# Antibody Fv substitutions against a DUF86 domain-containing protein

Target, a DUF86 domain-containing protein from *Cruoricaptor ignavus*: MKPEDEARLQHILDSADKILEIYSEVDFRKFSEDWRSQDLMIRHFEIIGEAAKHLSEELRNEYDDVEWRAVMGMRNLLIHQYFEVDVATVWNTVSWDLKPFKQKIEGILAKENKA

Starting Fv, numbered sequentially along each chain: VH: EVQLQQSGADLVKPGASVKLSCTASGFSDIIPIFHWVKQRPEQGLEWIGRIYPEQDYTKYDPKFQGKATITTDTSSNTAYLQLSSLTSEDTAVYYCASGNSFFSPPFQYWGQGTSVTVSS VL: DIQMTQSPASLSASVGETVTITCRASGNIYDNLAWYQQKQGKSPQLLVYSADNLLDGVPSRFSGSGSGTQYSLKINSLQPEDFGSYYCQHLYRARVTFGGGTKLEIK

Predicted starting complex, target first:
């Protein structure tokens, strides 16, 4: 595995862990009322999307069970503030998608380190 | 497999109300987000609104404020669309749809549609 | 609110032709655009999401493109099963708006 890809996968995991930390410290009601928690969670989703864009095509093609195109497009979904932020969708993405995604990234690192 | 099963067709009179249902199955360990979409005969698709059952949170297109009420029964994974004060303009096929997270395709799953006919 | 203008409203084409349907937004939607196919008497079916992501199981003759305010769905080498109606959809954060639709008819 290229050192650049390994570093970016680790950045993805670090940001995923920060999102999960916020998720564990508040419930949805508190999250919906707290712009700081919202901004932090959104920022880390953007970091994940940006890091995924800079992974090599070879890595993304080898591990195609990850929805890389959706993940890479996430920055565009979140970066612009012309419309009201849908905090319920942000929150539900953590519970629906982020945990399985993190497990897939951990699996990539584990498999590549054994080779 | 994921499925959205809708209630059967209705023939109703003007001024009455109707309540349509959409039951989700195959969503492992999650309670899905439901959307409702209207399609009048020979016309396009109109988004009515959505419900987030876990948050008990609903959003409507302003056009349907006061006409539509979306509710849910989380124990049965069922969403409902109630339409009030029916007129001929409410004659349409009504679809439910699901799929609305940042990591998944939007509106990936659709119900079969429920035909509502408002006749005088 | 972002308005979606879909064109053409109807299109006649022969099997084997390549067609392009366009959708214009009144403001930047940052690739938050989906394309749907609806055959007569059936539910809509998702083809493309996030402007250019083809849903698994959709034939590769379909492709989405565009950015900013201008988006396109291209269908290469039309097949008999491709005739029907097509809709674009803006799904940006809390807003959902469908385009007016394009009816694709056999020539």
């Amino acid at each position: 595995m290229k050192p650049e890809d390994e570093a970016r996968l680790q950045h993805i995991l670090d940001s995923a862990d920060k999102i999960l930390e916020i998720y564990s410290e508040v419930d949805f009601r508190k999250f919906s009322e707290d712009w700081r928690s919202q901004d932090l969670m959104i920022r880390h989703f953007e970091i994940i999307g940006e890091a995924a864009k800079h992974l090599s095509e070879e890595l993304r093609n080898e591990y195609d069970d990850v929805e890389w195109r959706a993940v890479m497009g996430m920055r565009n979904l979140l970066i612009h503030q012309y419309f009201e932020v849908d905090v319920a969708t942000v929150w539900n993405t953590v519970s629906w998608d982020l945990k399985p995604f993190k497990q897939k990234i951990e699996g990539i690192l584990a498999k590549e380190n054994k080779a | 497999e994921v499925q959205l099963q809708q209630s059967g067709a209705d023939l109703v009179k003007p001024g009455a109300s109707v309540k349509l249902s959409c039951t989700a199955s195959g969503f492992s360990d999650i309670i899905p987000i439901f959307h409702w979409v209207k399609q009048r005969p020979e016309q396009g698709l109109e988004w009515i609104g959505r419900i987030y059952p876990e948050q008990d949170y609903t959003k409507y297109d302003p056009k349907f404020q006061g006409k539509a009420t979306i509710t849910t029964d989380t124990s049965s994974n069922t969403a409902y669309l109630q339409l009030s004060s029916l007129t001929s303009e409410d004659t349409a096929v009504y679809y439910c749809a699901s799929g609305n997270s940042f990591f998944s395709p939007p509106f990936q799953y659709w119900g079969q549609g429920t035909s509502v006919t408002v006749s005088s | 609110d972002i308005q979606m203008t879909q064109s053409p409203a109807s299109l006649s084409a022969s099997v084997g032709e390549t067609v392009t349907i366009t959708c214009r937004a009144s403001g930047n939607i940052y690739d938050n655009l989906a394309w749907y196919q609806q055959k007569q008497g059936k539910s809509p079916q998702l083809l493309v999401y996030s402007a250019d992501n083809l849903l698994d199981g959709v034939p590769s003759r379909f492709s989405g493109s565009g950015s900013g305010t201008q988006y396109s769905l291209k269908i290469n080498s039309l097949q008999p099963e491709d005739f029907g109606s097509y809709y674009c959809q803006h799904l940006y954060r809390a807003r959902v708006t469908f385009g007016g639709g394009t009816k694709l008819e056999i020539k």

All structures and changes in binding described here come from computation, not measurement.

## 1. VL Asn32 to His

In the starting design, which is the initial parent, VL Asn32 of CDR-L1 rests against target Leu77. The His mutant underperforms in silico and is discarded. It yields no reliable binding mode; the rigid imidazole may fit poorly beside the leucine.

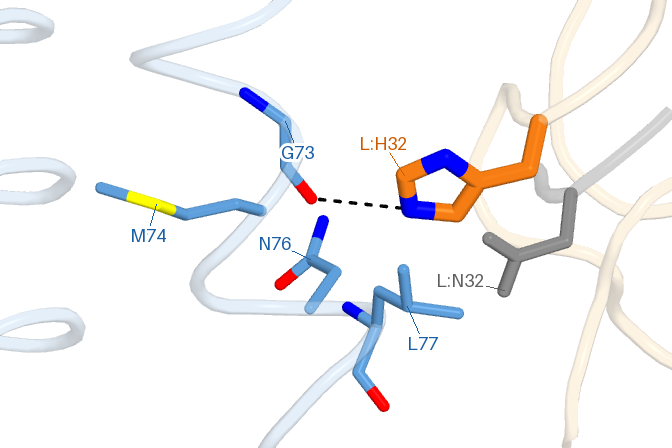
VL Asn32 (gray, old) to His (orange, new), with target Gly73, Met74, Asn76 and Leu77 (blue). Each close-up shows one of several predicted models, with close polar atoms joined by dashes; some don't hold up in repeat predictions, and the text doesn't count them.

## 2. VL Asn32 to Leu

The same asparagine beside target Leu77 becomes leucine. This substitution is predicted to be neutral and is not retained. VL Leu32 keeps the contact, suggesting that size and shape matter more here than polarity.

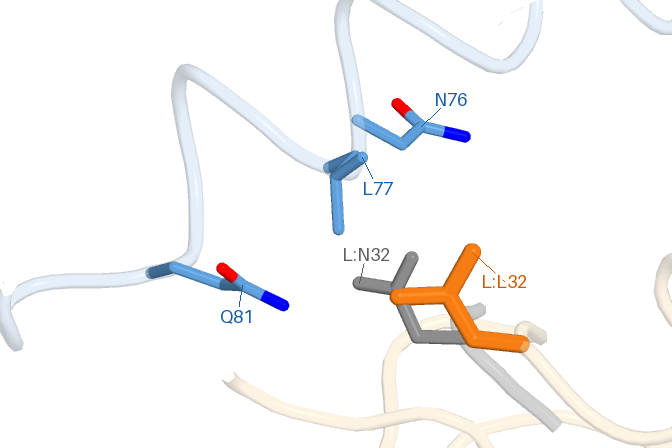
VL Asn32 to Leu, with target Asn76, Leu77 and Gln81.

## 3. VH Ile31 to Leu and VH Lys59 to Asp

VH Ile31 of CDR-H1 grazes target Trp96, while VH Lys59 of CDR-H2 forms a salt bridge with target Glu84. The pair is predicted to be deleterious, so the parent stands. The complex cannot be modelled with confidence. Placing an acid opposite Glu84 is a plausible cause, although neither substitution is tested alone.

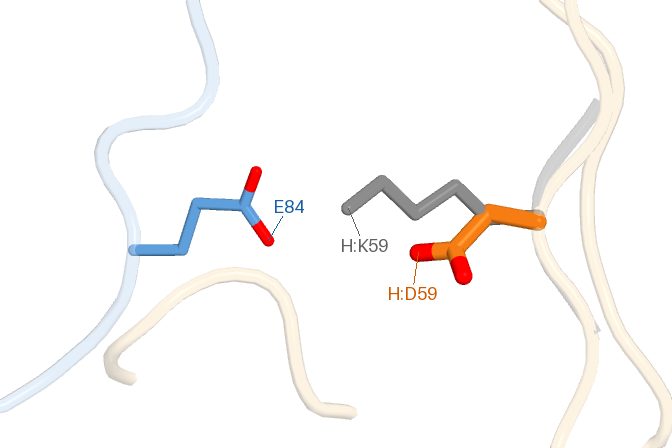
VH Lys59 to Asp, overlaid on the parent's pose, with target Glu84.

## 4. VH Phe103 to His

VH Phe103 of CDR-H3 lies against target Phe45, Val71, Met74, Thr93, Asp97 and Phe101, a largely hydrophobic pocket. Histidine is neutral in silico and is not adopted. It contacts target Ala70 and hydrogen-bonds to Asp97, and VL Arg95 gains a salt bridge to target Glu84. These polar gains may offset the lost packing.

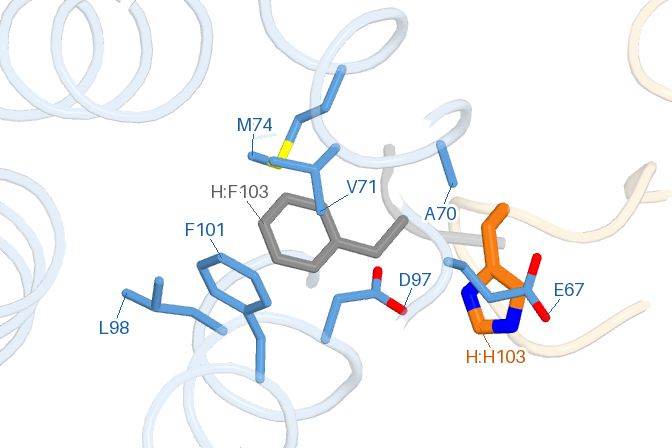
VH Phe103 to His, with target residues including Ala70, Val71, Met74 and Asp97.

## 5. VH Tyr52 to Leu

VH Tyr52 of CDR-H2 hydrogen-bonds to target Asp86 and Thr89 and packs against Ala88 and Thr89. Leucine underperforms the parent in silico and is dropped. Its placement is uncertain, but it lacks both the ring and the hydroxyl that probably suit this partly polar patch.

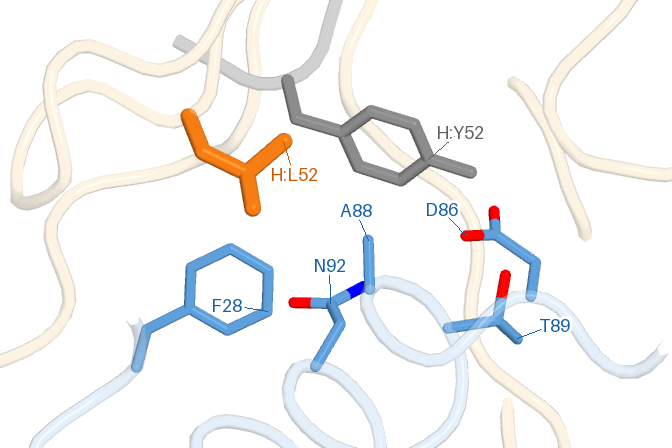
VH Tyr52 to Leu, with target Phe28, Asp86, Ala88, Thr89 and Asn92.

## 6. VH Arg50 to Gly

VH Arg50 of CDR-H2 forms a salt bridge with target Asp86. The glycine mutant, predicted to be deleterious, is set aside. No dependable pose emerges, plausibly because Asp86 loses its charge partner and the VH backbone becomes more flexible.

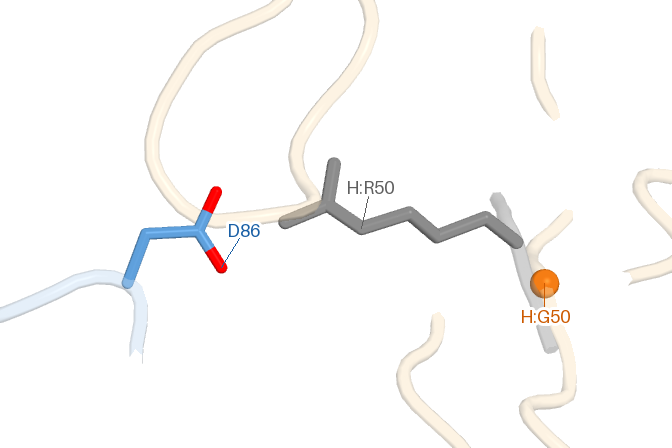
VH Arg50 to Gly, with target Asp86.

## 7. VH Phe103 to Asn

Asparagine replaces the phenylalanine in the pocket around target Val71, Met74 and Phe101. The predicted effect is neutral, leaving the parent unchanged. VH Asn103 packs only against target Asp97, and the backbone hydrogen bond of VH Phe102 shifts from target Thr93 to Asp97. The loop seems able to adjust, though the contacts do not fully explain why losing so much packing is tolerated.

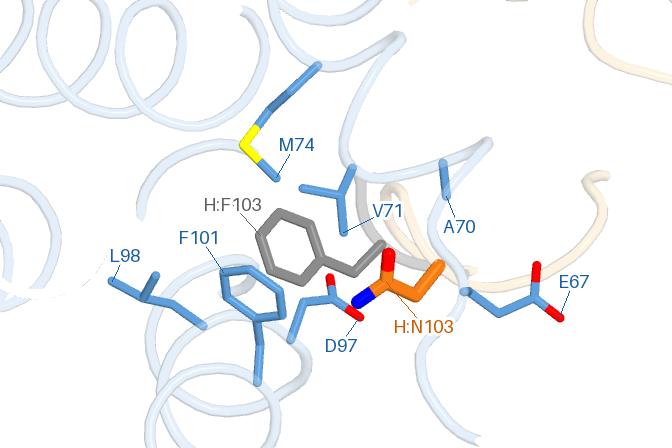
VH Phe103 to Asn, with target residues including Val71, Met74, Asp97 and Phe101.

## 8. VL Ala94 to Ile

VL Ala94 of CDR-L3 touches Asp86 in a target loop. Isoleucine is predicted to be strongly beneficial, and this mutant becomes the parent. VL Ile94 keeps that contact and adds a backbone-to-backbone hydrogen bond with target Glu84. Its β-branched side chain may hold CDR-L3 in a shape suited to this pairing. Elsewhere, target Asn92 trades a hydrogen bond with VH Gln55 for packing with VH Ile33.

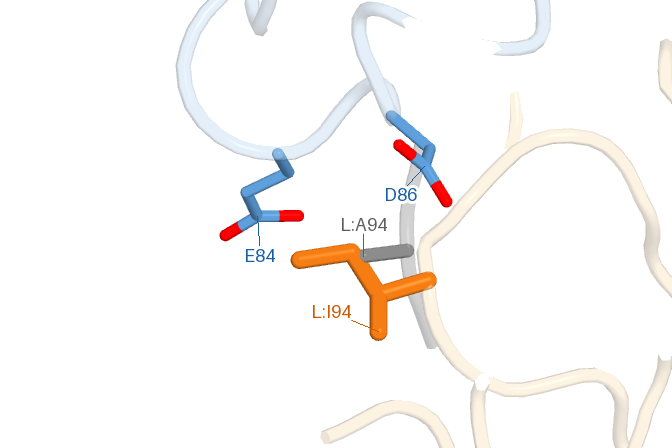
VL Ala94 to Ile, with target Glu84 and Asp86.

## 9. VL Tyr30 to Arg

In the current parent, VL Tyr30 of CDR-L1 lies across target Asn76, His80 and Gln81. The mutant underperforms in silico and is not kept. Arginine retains only the Asn76 contact, and VL Ile94 loses its packing on target Asp86. A flat ring probably covers this helical surface better than a flexible, charged chain.

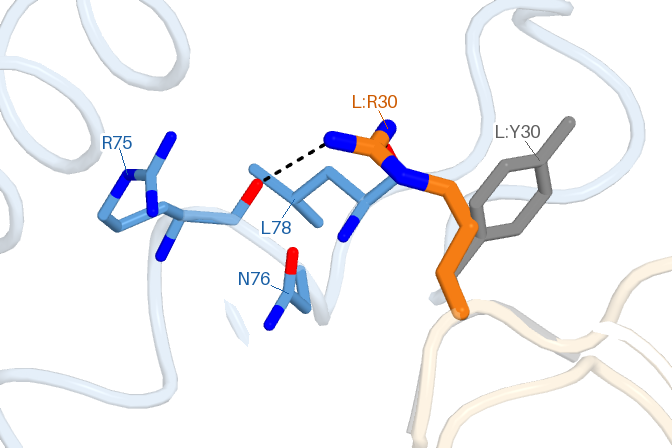
VL Tyr30 to Arg, with the parent overlaid on the mutant's pose, near target Arg75, Asn76 and Leu78.

## 10. VH Tyr52 to Arg

VH Tyr52 now packs against target Asp86 and Ala88, still hydrogen-bonding to Asp86 and Thr89. Arginine is predicted to be strongly deleterious and is rejected. The model settles on no clear arrangement. Despite the nearby acid, a positive charge apparently cannot replace the tyrosine's fit, perhaps because VH Arg50 already pairs with Asp86.

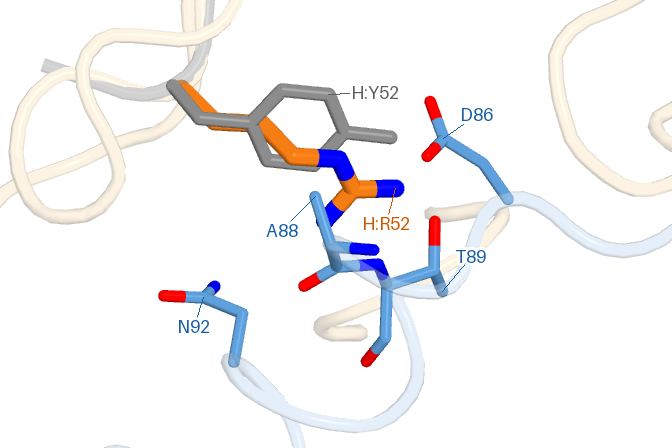
VH Tyr52 to Arg, overlaid on the parent's pose, with target Asp86, Ala88, Thr89 and Asn92.

## 11. VH Phe102 to Ile

VH Phe102 of CDR-H3 packs against target Met74, Thr89, Val90 and Thr93, with a backbone hydrogen bond to Thr93. In silico, isoleucine underperforms, and the parent stays. VH Ile102 preserves most of these interactions but exchanges target Thr89 for Leu78, while VH Ser101 loses its packing on Thr93. The broader aromatic ring likely fills the space between these helices better.

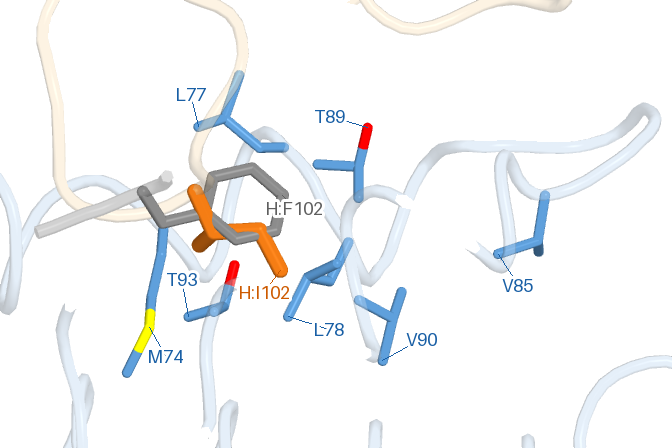
VH Phe102 to Ile, with target residues including Met74, Leu78, Thr89, Val90 and Thr93.

## 12. VH Gln55 to Asp

VH Gln55 of CDR-H2 leans on target Phe28 and Trp91. The predicted effect of aspartate is strongly deleterious, and it is not carried forward. No trustworthy complex results. A shorter, charged side chain would probably reach these rings poorly and be costly to desolvate.

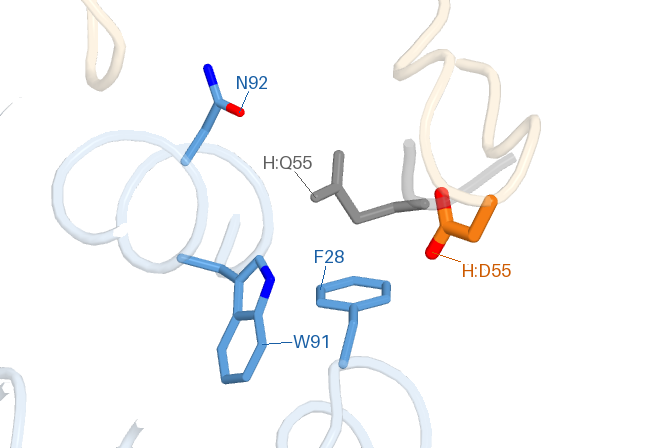
VH Gln55 to Asp, overlaid on the parent's pose, with target Phe28, Trp91 and Asn92.

## 13. VH Tyr52 to Lys and VL Ile94 to Glu

VH Tyr52 engages target Asp86, Ala88 and Thr89, while VL Ile94 meets target Glu84 and Asp86. The double mutant underperforms by a wide margin in silico and is discarded. Its binding mode is unresolved. Losing the tyrosine and adding a carboxylate beside target acids could each contribute, but their effects cannot be separated.

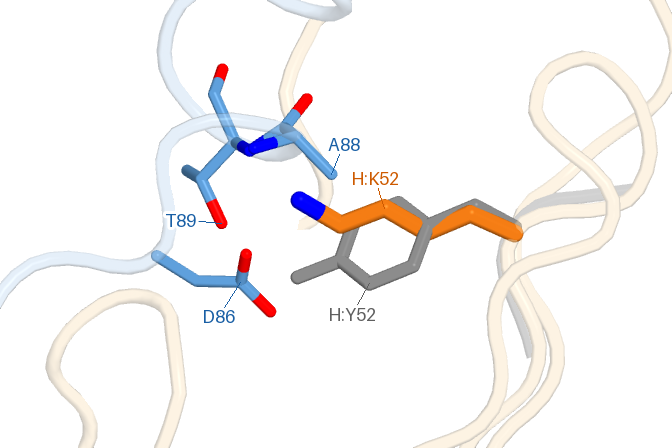
VH Tyr52 to Lys, overlaid on the parent's pose, with target Asp86, Ala88 and Thr89.

## 14. VL Arg93 to Lys and VL Ile94 to Ser

In CDR-L3, VL Arg93 hydrogen-bonds to target Gln81 and forms a salt bridge with Glu84; VL Ile94 pairs with the Glu84 backbone and packs against Asp86. Together the substitutions are predicted to be strongly deleterious, so neither is kept.

VL Lys93 still touches both partners but lacks the salt bridge. VL Ser94 hydrogen-bonds to the target backbone at Glu84 and Asp86 without the isoleucine's packing, and VL Asp56 comes close to the like-charged target Glu67. The new hydrogen bonds apparently fail to compensate, although neither substitution can be singled out.

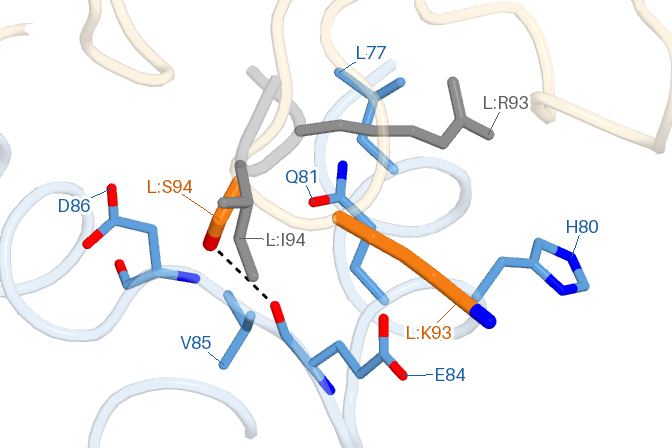
VL Arg93 to Lys and VL Ile94 to Ser, with target residues including Gln81, Glu84 and Asp86.

## 15. VH Phe103 to Trp and VL Tyr92 to Trp

VH Phe103 occupies the hydrophobic pocket around target Met74, whereas VL Tyr92 of CDR-L3 only brushes target Leu77, Glu84, Val85, Asp86 and Thr89. This mutant outperforms in silico and becomes the parent.

VH Trp103 keeps the phenylalanine's contacts, reaches target Ile48, Ala70 and Leu98, and makes a backbone hydrogen bond to Asp97. VL Trp92 packs against target Thr89. The larger rings probably fill the interface more completely, but the gain can be credited only to the pair.

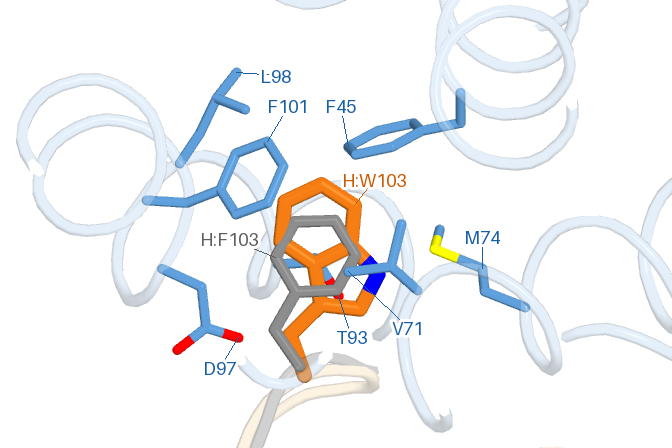
VH Phe103 to Trp, with target residues including Phe45, Val71, Met74, Asp97, Leu98 and Phe101.

## 16. VL Ser50 to Tyr

VL Ser50 of CDR-L2 makes only marginal contact with target Arg69 and Ala70. Tyrosine is predicted to be beneficial and is retained. It packs against target Arg69, Ala70 and Gly73 and forms a backbone hydrogen bond to Arg69, which also gains a salt bridge from VL Asp31. The small alanine and glycine likely leave room for a ring to lie along the helix, outweighing contacts lost by VL Tyr30 and VH Tyr57.

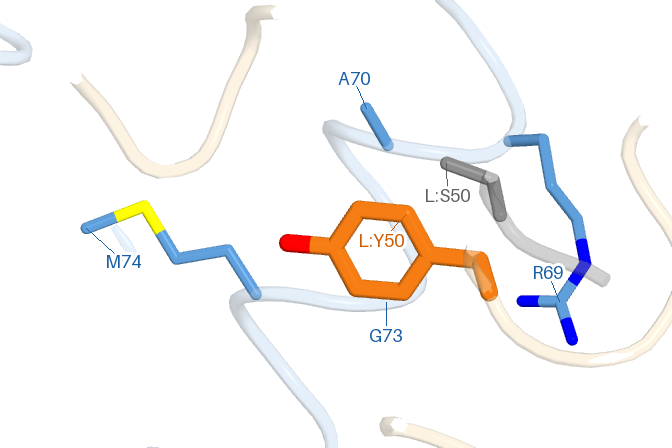
VL Ser50 to Tyr, with target Arg69, Ala70, Gly73 and Met74.

## Final design and target preferences

Mutant 16 is the best overall, carrying VH Phe103 to Trp, VL Ser50 to Tyr, VL Tyr92 to Trp and VL Ala94 to Ile. It far outperforms the starting design in silico, and its interface is modelled with confidence.

Final sequence: VH: EVQLQQSGADLVKPGASVKLSCTASGFSDIIPIFHWVKQRPEQGLEWIGRIYPEQDYTKYDPKFQGKATITTDTSSNTAYLQLSSLTSEDTAVYYCASGNSFWSPPFQYWGQGTSVTVSS VL: DIQMTQSPASLSASVGETVTITCRASGNIYDNLAWYQQKQGKSPQLLVYYADNLLDGVPSRFSGSGSGTQYSLKINSLQPEDFGSYYCQHLWRIRVTFGGGTKLEIK

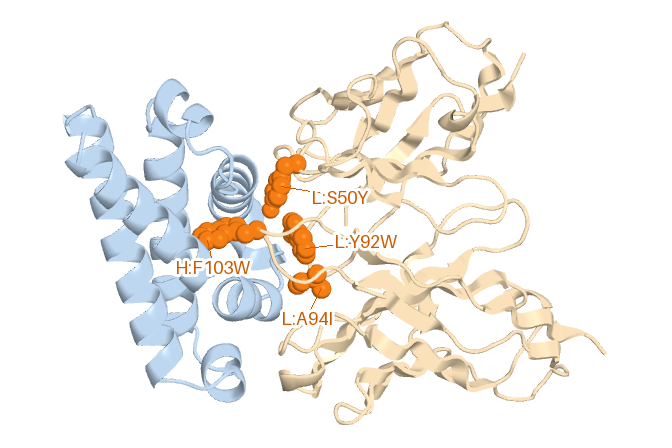
The final complex, with the target pale blue, the binder pale orange and substituted side chains as orange spheres.

The predictions favor aromatic side chains against the target's helices: Phe at VH 102 by Met74 and Val90, and Tyr at VL 30 by His80 and at VL 50 over Ala70 and Gly73. Trp at VH 103 and Trp at VL 92 are favored as a pair, although VH 103 also tolerates His or Asn.

At the target's acidic Glu84–Asp86 loop, the predictions favor Ile at VL 94, Tyr at VH 52 and Arg at VH 50. VH Lys59 and VL Arg93 appear worth keeping, though each is changed only alongside another residue. Target Arg69 accepts acidic partners at VL 31 and VL 52.

They disfavor replacing VH Tyr52 or VL Tyr30, even with a positive charge, reducing VH Phe102 to Ile, and placing His at VL 32. Acids are likewise disfavored beside target Phe28 and Trp91 and, less certainly, opposite Glu84 and Asp86.